Student: The target is glutamine--fructose-6-phosphate aminotransferase (GlmS) from Sulfurisphaera tokodaii.

Target sequence: VIEEIKNAERVIVIGAGTSYHAGLYFSIELNRLGINSLPVIASEYYNVRSKKGDLVFAISQSGETIDVLQGIRMMRNSGAKIISLTNVIESAIARESDYKIYMRAGPEIGVAATKTFTTQLASILFILSVLKKENLKKMEK

Starting antibody Fv, with heavy (HC) and light (LC) chains each numbered sequentially: VH: QLQLQESGPGLVKPSETLTLTCTVSGGSISSLTYYWVWIRQPPGKGLEWIGHIYYRGRTNYNPSLKSRVTVSVDTSKNQFSLKLNSVAATDTALYYCARTDYFDSGVAFDIWGQGTLVTVSS VL: QSALTQPASVSGSPGQSITISCTGTSSDVGDYNLVSWYQQHPGKAPELMIYKVSNRPSGVSDRFSGSKSGNTASLTISGLQAEDEADYYCSSWAGSYTWVFGGGTKLTVL

Computed backbone of the complex, before any changes:
Amino acid sequence: VIEEIKNAERVIVIGAGTSYHAGLYFSIELNRLGINSLPVIASEYYNVRSKKGDLVFAISQSGETIDVLQGIRMMRNSGAKIISLTNVIESAIARESDYKIYMRAGPEIGVAATKTFTTQLASILFILSVLKKENLKKMEK
Amino acid sequence: QLQLQESGPGLVKPSETLTLTCTVSGGSISSLTYYWVWIRQPPGKGLEWIGHIYYRGRTNYNPSLKSRVTVSVDTSKNQFSLKLNSVAATDTALYYCARTDYFDSGVAFDIWGQGTLVTVSS
Amino acid sequence: QSALTQPASVSGSPGQSITISCTGTSSDVGDYNLVSWYQQHPGKAPELMIYKVSNRPSGVSDRFSGSKSGNTASLTISGLQAEDEADYYCSSWAGSYTWVFGGGTKLTVL
């Protein structure tokens, strides 16, 4: 997954609601690391033209967010590769992704999206920490 | 505190056009994640999904009704509307507007209007 | 013709558990974890009880639970109470922004 992010011509990050906000943060930090990135509100995926060389990072706790699923279908048909960040094995979004990252949070019960956002952000921070270490190694060499 | 309220005629003649409006209060219809939905229930029968609209105008319809249905939105009035052409007795039903929840919690109709009965009769 | 098959009726005594089935196809219940359940008391609008197969919205009793296996989703009501007497509908995403409902199940509390 890290190599796919580093080698992508552009990282498109798609999510709905709180997942969009987690994705916005990720996209901003990727750009700070020199990785070209575009955050996308899932309901607006029709406005995004994707191409071969793009990597789509799809954020959906359930793996069943409809606008995310339809967005990754469109972008995959245009040649993009798909990485999913979900919490459900064998979900629709996970099944249709080239690479899969699973959050270790259980099903959300009785709590708004707050726990979901925290686990999404933790996963994003871990990815960013690895990318930062890789960046520092290159600069030292 | 978001609420939905259906309004429109209770009686429509066969072959005419049924028009219903749903007013959204306690919140904005302009949402990046919610879709605004029409569902109907014939007397003594089950629920039937009619269609939905995203606040910027994108729609999807039940294939069985698609040729007769138009859903529209007016964001300045915080309203969305149903137009059903060429009605017949089989279109007699309670008509509900609803909101679907598109957060990572999944698709569900989490808020419903009270429903308005529409009778198709001469 | 409803797209999802539910039993027409089910009954139970207070305190018992009952299960209502909702059978679809691989193209809806099978492929997607987007099944929801609605309770409808006479003369009232439906109320969401379960979404995404097994999640309860805030304010819904933990006596209500949902599951699925293959093309069949299930609603289970434990500790049955008189106020649970109602009509119950399942719904599923069916692809291409299309939703389908079950035909409904009348629950009678004996």
């Amino acid at each position: 997954v890290i190599e796919e992010i580093k080698n992508a011509e552009r990282v498109i990050v798609i999510g709905a609601g709180t997942s969009y906000h987690a994705g916005l943060y990720f996209s901003i930090e990727l750009n700070r690391l020199g990785i070209n990135s575009l955050p996308v509100i899932a309901s607006e995926y029709y406005n995004v033209r994707s191409k071969k060389g793009d990597l789509v990072f799809a954020i959906s706790q359930s793996g069943e967010t409809i606008d995310v699923l339809q967005g990754i279908r469109m972008m995959r048909n245009s040649g993009a590769k798909i990485i999913s960040l979900t919490n459900v094995i064998e979900s629709a979004i996970a099944r249709e992704s080239d690479y899969k990252i699973y959050m270790r949070a259980g099903p959300e019960i009785g709590v708004a999206a707050t726990k979901t956002f925290t686990t999404q952000l933790a996963s994003i921070l871990f990815i960013l920490s690895v990318l930062k270490k890789e960046n520092l190694k290159k600069m030292e060499k | 505190q978001l609420q939905l309220q259906e309004s429109g005629p209770g009686l429509v003649k066969p072959s005419e056009t049924l028009t219903l409006t749903c007013t959204v209060s306690g919140g904005s219809i302009s949402s990046l994640t919610y879709y605004w939905v029409w569902i109907r229930q014939p007397p003594g029968k089950g629920l039937e999904w009619i269609g939905h609209i995203y606040y910027r105008g994108r729609t999807n319809y039940n294939p069985s009704l698609k040729s007769r249905v138009t859903v529209s939105v007016d964001t300045s009035k915080n309203q969305f509307s149903l137009k059903l052409n060429s009605v017949a007795a089989t279109d007699t039903a309670l008509y509900y507007c609803a909101r679907t929840d598109y957060f990572d919690s999944g698709v569900a109709f989490d808020i419903w209007g009270q429903g308005t009965l529409v009778t198709v009769s001469s | 013709q409803s797209a999802l098959t539910q039993p027409a009726s089910v009954s139970g005594s207070p305190g018992q558990s009952i299960t209502i089935s909702c059978t679809g196809t691989s193209s809806d219940v099978g492929d997607y974890n987007l099944v929801s359940w609605y309770q409808q008391h006479p003369g009232k609008a439906p109320e969401l009880m379960i979404y995404k197969v097994s999640n309860r919205p805030s304010g819904v009793s933990d006596r209500f639970s949902g599951s699925k296996s293959g093309n069949t989703a299930s609603l289970t009501i434990s500790g049955l109470q008189a106020e649970d007497e109602a009509d119950y509908y399942c719904s599923s995403w069916a692809g291409s922004y299309t939703w389908v409902f079950g035909g409904g199940t009348k629950l009678t509390v004996l």

All structures and binding effects here are computed predictions, not experimental measurements.

What does HC L32W do in the first round?

Tutor: It ranks about the same, so the starting design remains the current lead. Like leucine, HC Trp32 rests against target Ile41 and hydrogen-bonds through its backbone to target Ser43. The larger ring also reaches target Tyr20 and His21, but HC Tyr102 and HC Asp104 lose contacts, which may offset that gain.

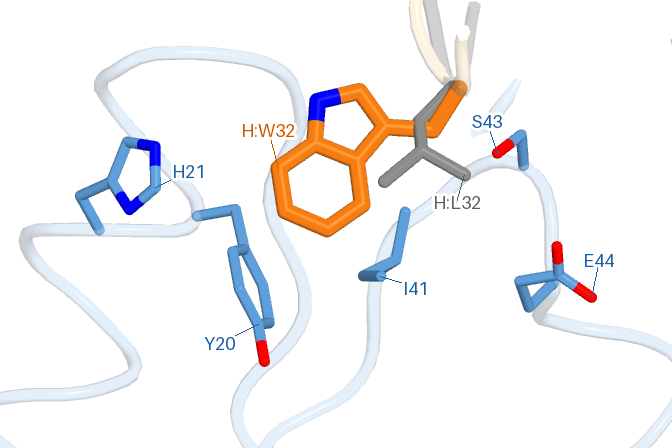
HC L32W, with the old side chain gray, the new one orange, and target Tyr20, His21, Ile41, Ser43 and Glu44 blue. These views use one predicted model apiece and draw its polar contacts as dashes; the description keeps to bonds found in a majority of the models.

Student: What about HC D104Q?

Tutor: It is predicted to impair binding and is dropped. HC Asp104 sits against target Ser60 and Gln61, with hydrogen bonds to target Gln61, Ser62 and Thr65. Glutamine is longer and neutral, so it may fit this polar spot poorly. The variant cannot be placed reliably, leaving its contacts unknown.

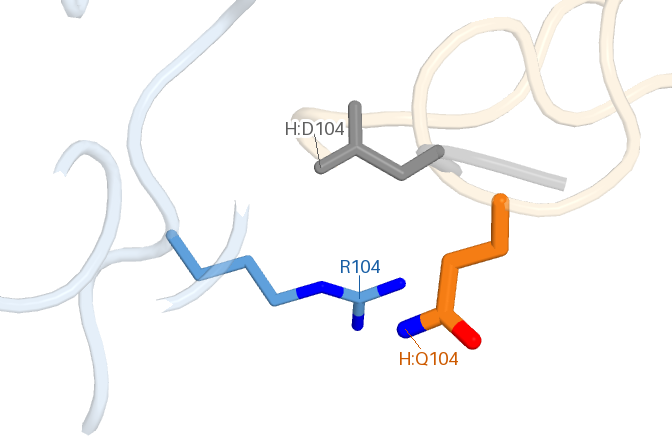
HC D104Q near target Arg104, with the old binder overlaid on the new pose.

Student: And HC L32Y?

Tutor: It ranks better and becomes the current lead. HC Tyr32, in CDR-H1, keeps leucine's contact with target Ile41 and its backbone bond to target Ser43, while HC Arg56 loses its packing against target Glu44. These contacts do not explain the improvement.

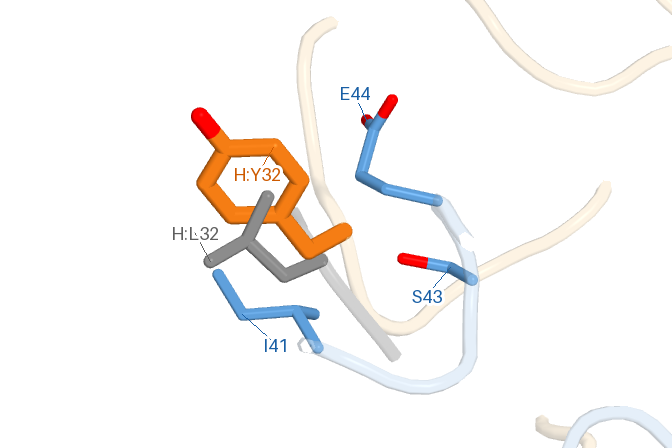
HC L32Y beside target Ile41, Ser43 and Glu44.

Student: How does HC D104K + LC W93L fare?

Tutor: It ranks far worse, and neither replacement is kept. Lysine puts a long, positive side chain where aspartate bonds to target Ser60, Ser62 and Thr65, and leucine removes a broad ring from target Ile66. Either could hurt, but they change together, and no dependable complex emerges.

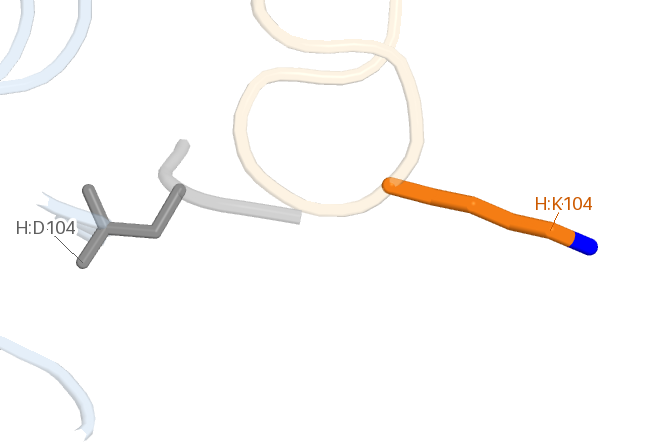
HC D104K, with the old binder superimposed on the new pose.

Student: What happens with HC D104Y alone?

Tutor: It is predicted to impair binding severely, so aspartate stays. The new pose is uncertain, but a bulky ring probably cannot reproduce aspartate's hydrogen bonds. Together with the glutamine and lysine variants, this suggests that this CDR-H3 position suits a short, acidic side chain.

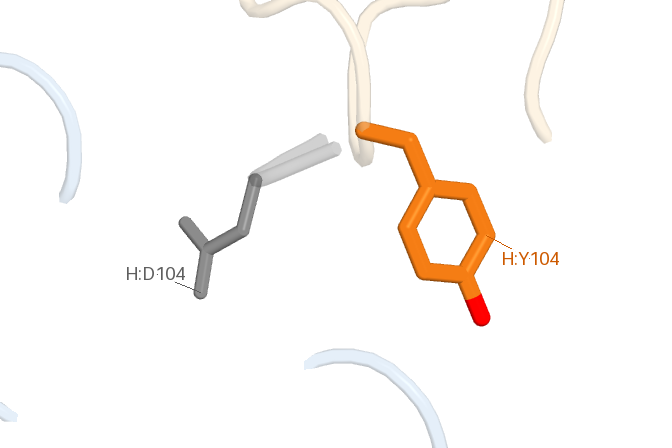
HC D104Y, with the old binder overlaid on the new pose.

Student: What about LC N33R + W93V?

Tutor: The pair ranks worse and is set aside. In the current lead, LC Asn33 lies against target Glu64 and LC Trp93 against target Ile66. Arginine might seem a natural partner for glutamate, but there is no trustworthy pose to show them pairing. Valine may cover Ile66 less well, though this round cannot separate the effects.

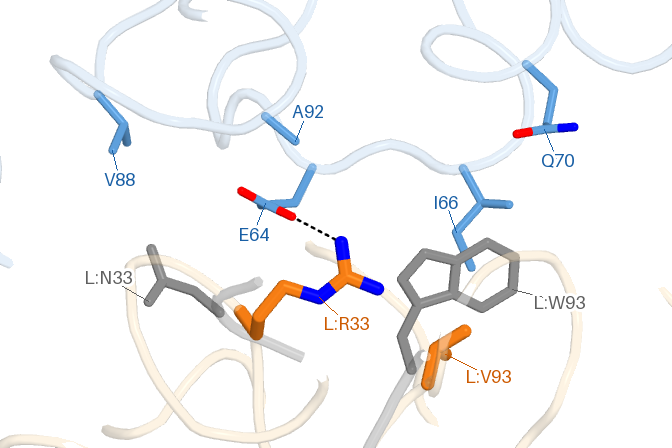
LC N33R + W93V with target Glu64, Ile66, Gln70, Val88 and Ala92.

Student: And HC Y32W + R58M?

Tutor: That ranks far worse, leaving the current lead in place. Tryptophan replaces the tyrosine against target Ile41. Methionine replaces an arginine that bonds to the backbone of target Ser43, leans on target Tyr46 and forms a salt bridge with target Asp67. Since HC Trp32 is tolerated in the first round, losing arginine is the likelier cause, but neither change is isolated and the new contacts are unresolved.

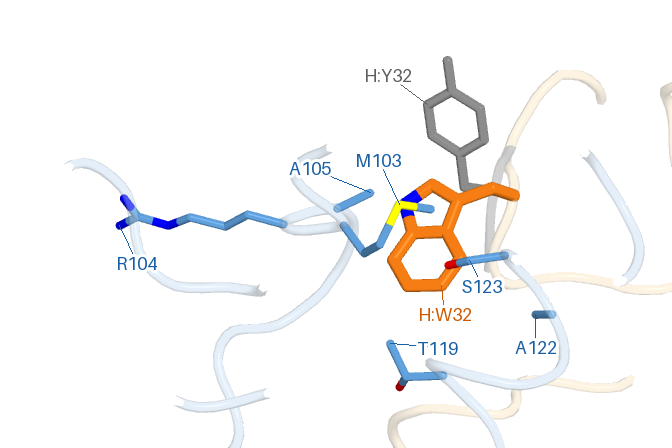
HC Y32W near target Met103, Arg104 and Thr119, with the old binder overlaid on the new pose.

Student: What does LC L34V + W93Y do?

Tutor: It is predicted to improve binding slightly, and both replacements carry forward. LC Val34 keeps leucine's contact with target Glu64 but no longer reaches target Ile66. LC Tyr93 still covers Ile66 and adds a hydrogen bond to target Gln70, while LC Tyr32 gains contact with target Leu69. A ring with a hydroxyl plausibly suits this mixed greasy and polar patch, though the credit belongs to the pair.

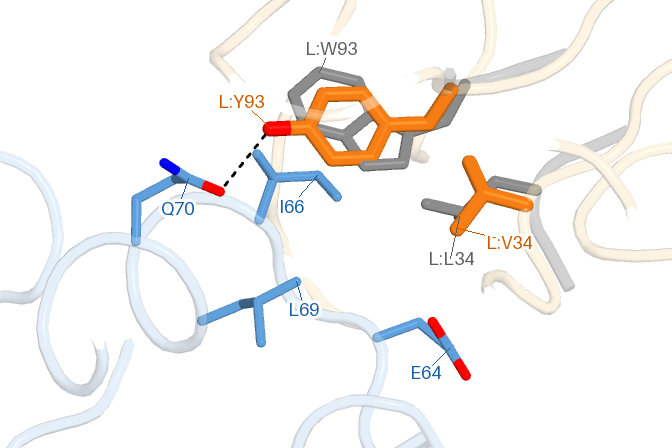
LC L34V + W93Y beside target Glu64, Ile66, Leu69 and Gln70.

Student: How about LC Y97F?

Tutor: It ranks far worse, so tyrosine stays. LC Tyr97, in CDR-L3, lies against target Ile66 and Gln70 and hydrogen-bonds to target Asp67. Phenylalanine lacks only the hydroxyl, yet the binder no longer has a reliable placement, suggesting that the hydroxyl's bonding matters.

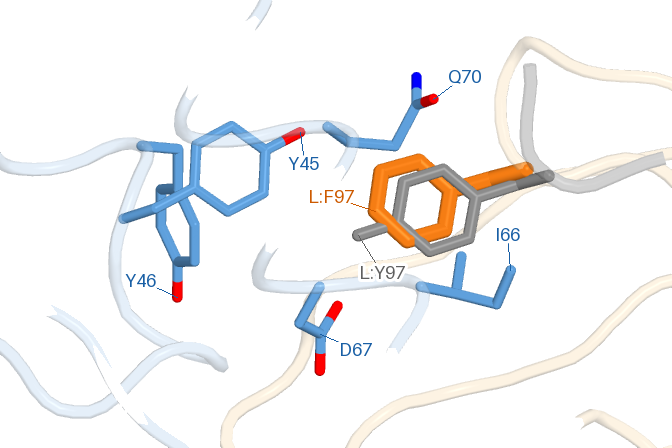
LC Y97F with target Tyr45, Tyr46, Ile66, Asp67 and Gln70.

Student: And LC N33D + Y93W?

Tutor: This pair is predicted to impair binding greatly and is dropped. LC Asn33 hydrogen-bonds to target Glu64, which an aspartate could repel. Restoring tryptophan also removes the tyrosine that bonds to target Gln70. Earlier leads accommodate that tryptophan, so repulsion is the stronger suspect, but with paired changes and an uncertain pose, that is only an inference.

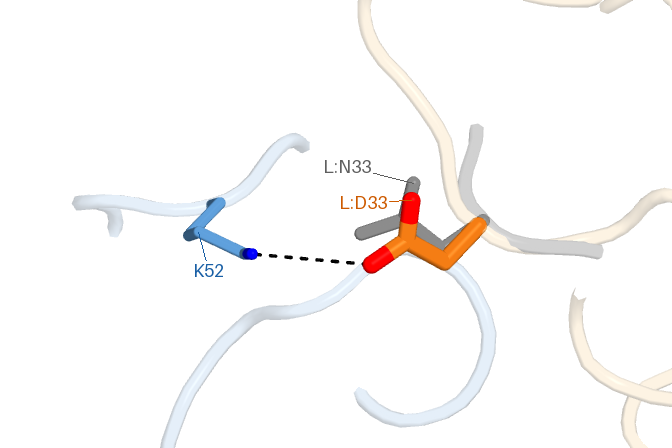
LC N33D near target Lys52, with the old binder superimposed on the new pose.

Student: What does HC R58V do?

Tutor: It ranks far worse and is not kept. Here HC Arg58, in CDR-H2, bonds to the backbone of target Ser43 and rests on target Tyr46. Valine's short side chain cannot make that bond, which this version of the binder may depend on. Its own contacts cannot be assigned with confidence.

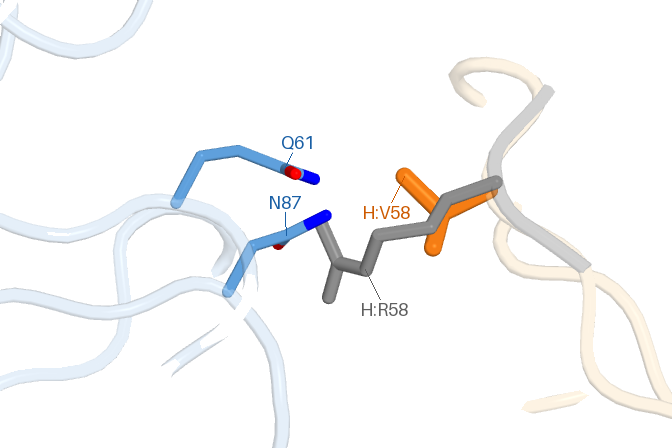
HC R58V near target Gln61 and Asn87, with the old binder overlaid on the new pose.

Student: What about HC F103G?

Tutor: It ranks far better and becomes the current lead. HC Phe103 presses against target Ala16 and Gly17, whereas glycine only grazes target Ala16 and Thr65. Its neighbors change too: HC Tyr102 gains a backbone-to-backbone hydrogen bond with target Asp67, and HC Asp104 trades its bonds to target Ser60 and Gln61 for one to target Ser19. LC Tyr32 also settles against target Arg73. Removing the ring and freeing the backbone may let CDR-H3 seat more comfortably.

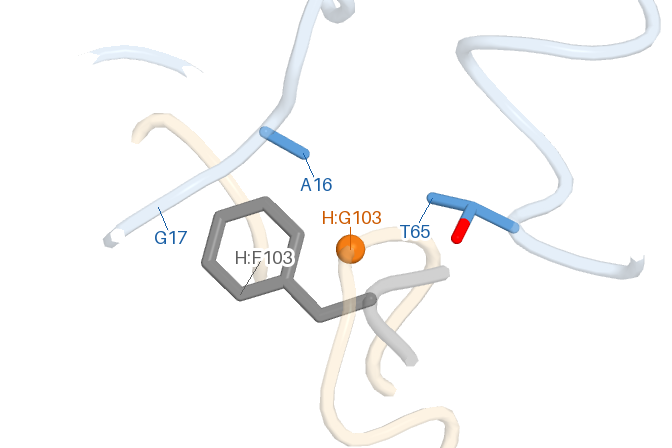
HC F103G beside target Ala16, Gly17 and Thr65.

Student: How does HC R58V fare on this lead?

Tutor: Predicted binding is about unchanged, and the current lead keeps arginine. Valine still touches target Tyr46 but lacks the bond to target Ser43. LC Val34 loses its contact with target Glu64, and LC Tyr97 its bond to target Tyr45. The same replacement is costly alongside HC Phe103, so HC Gly103 may make the interface less reliant on this arginine.

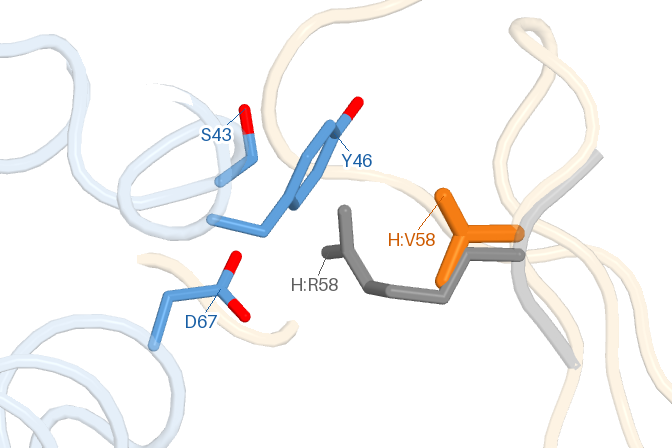
HC R58V with target Ser43, Tyr46 and Asp67.

Student: And LC Y93V?

Tutor: It is predicted to impair binding sharply, so tyrosine is retained. Valine touches target Ile66 but cannot hydrogen-bond to target Gln70. Other losses include the backbone bond between HC Tyr102 and target Asp67. Gains such as a salt bridge from HC Arg58 to Asp67 apparently do not compensate. Since tryptophan is also tolerated here, the aromatic ring probably matters as well as the hydroxyl.

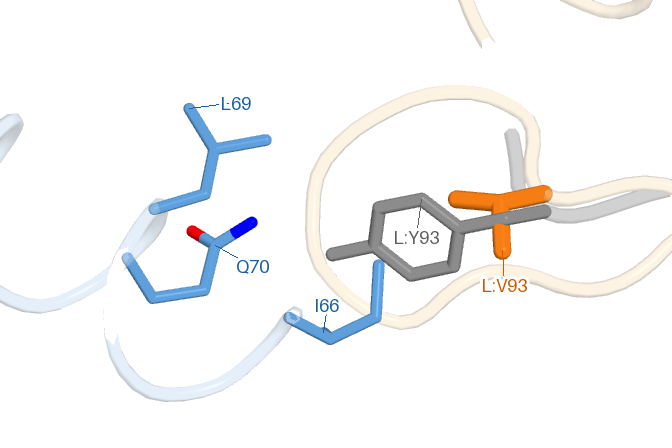
LC Y93V beside target Ile66, Leu69 and Gln70.

Student: Which design ranks best overall?

Tutor: The one carrying HC L32Y + F103G and LC L34V + W93Y. It ranks far better than the start, and its interface is predicted with confidence.

Its sequence: VH: QLQLQESGPGLVKPSETLTLTCTVSGGSISSYTYYWVWIRQPPGKGLEWIGHIYYRGRTNYNPSLKSRVTVSVDTSKNQFSLKLNSVAATDTALYYCARTDYGDSGVAFDIWGQGTLVTVSS VL: QSALTQPASVSGSPGQSITISCTGTSSDVGDYNVVSWYQQHPGKAPELMIYKVSNRPSGVSDRFSGSKSGNTASLTISGLQAEDEADYYCSSYAGSYTWVFGGGTKLTVL

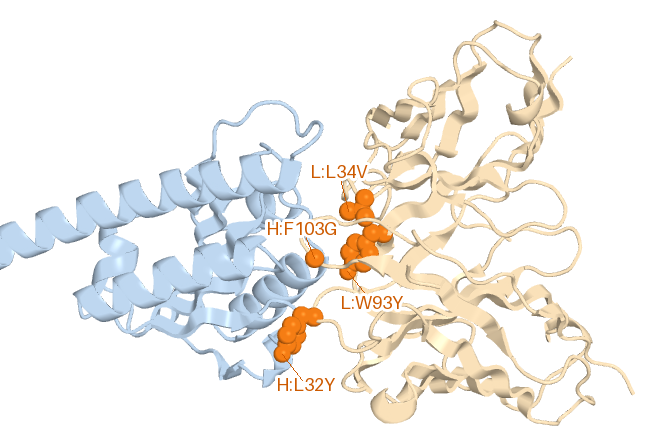
The whole final complex, with the target pale blue, the binder pale orange, and side chains that differ from the start as orange spheres.

Student: What does this target want from a binder?

Tutor: The predictions favor aromatic rings around target Ile66, supplied by LC Tyr93, LC Tyr97, LC Trp99 and HC Tyr102. Polar partners accompany them: HC Tyr35 and LC Tyr97 bond to target Asp67, and LC Tyr93 to target Gln70. HC Tyr32, HC Tyr54 and positively charged HC Arg56 hold the patch of target Ile41, Ser43 and Glu44, while neutral LC Asn33 meets target Glu64. In CDR-H3, they favor tiny HC Gly103 beside short, acidic HC Asp104.

They argue against longer or bulkier replacements for HC Asp104, aliphatic ones for LC Tyr93, removing the hydroxyl of LC Tyr97 and, less certainly, putting a charge in place of LC Asn33. HC Arg58 is best retained, since valine is tolerated there only with HC Gly103 in place.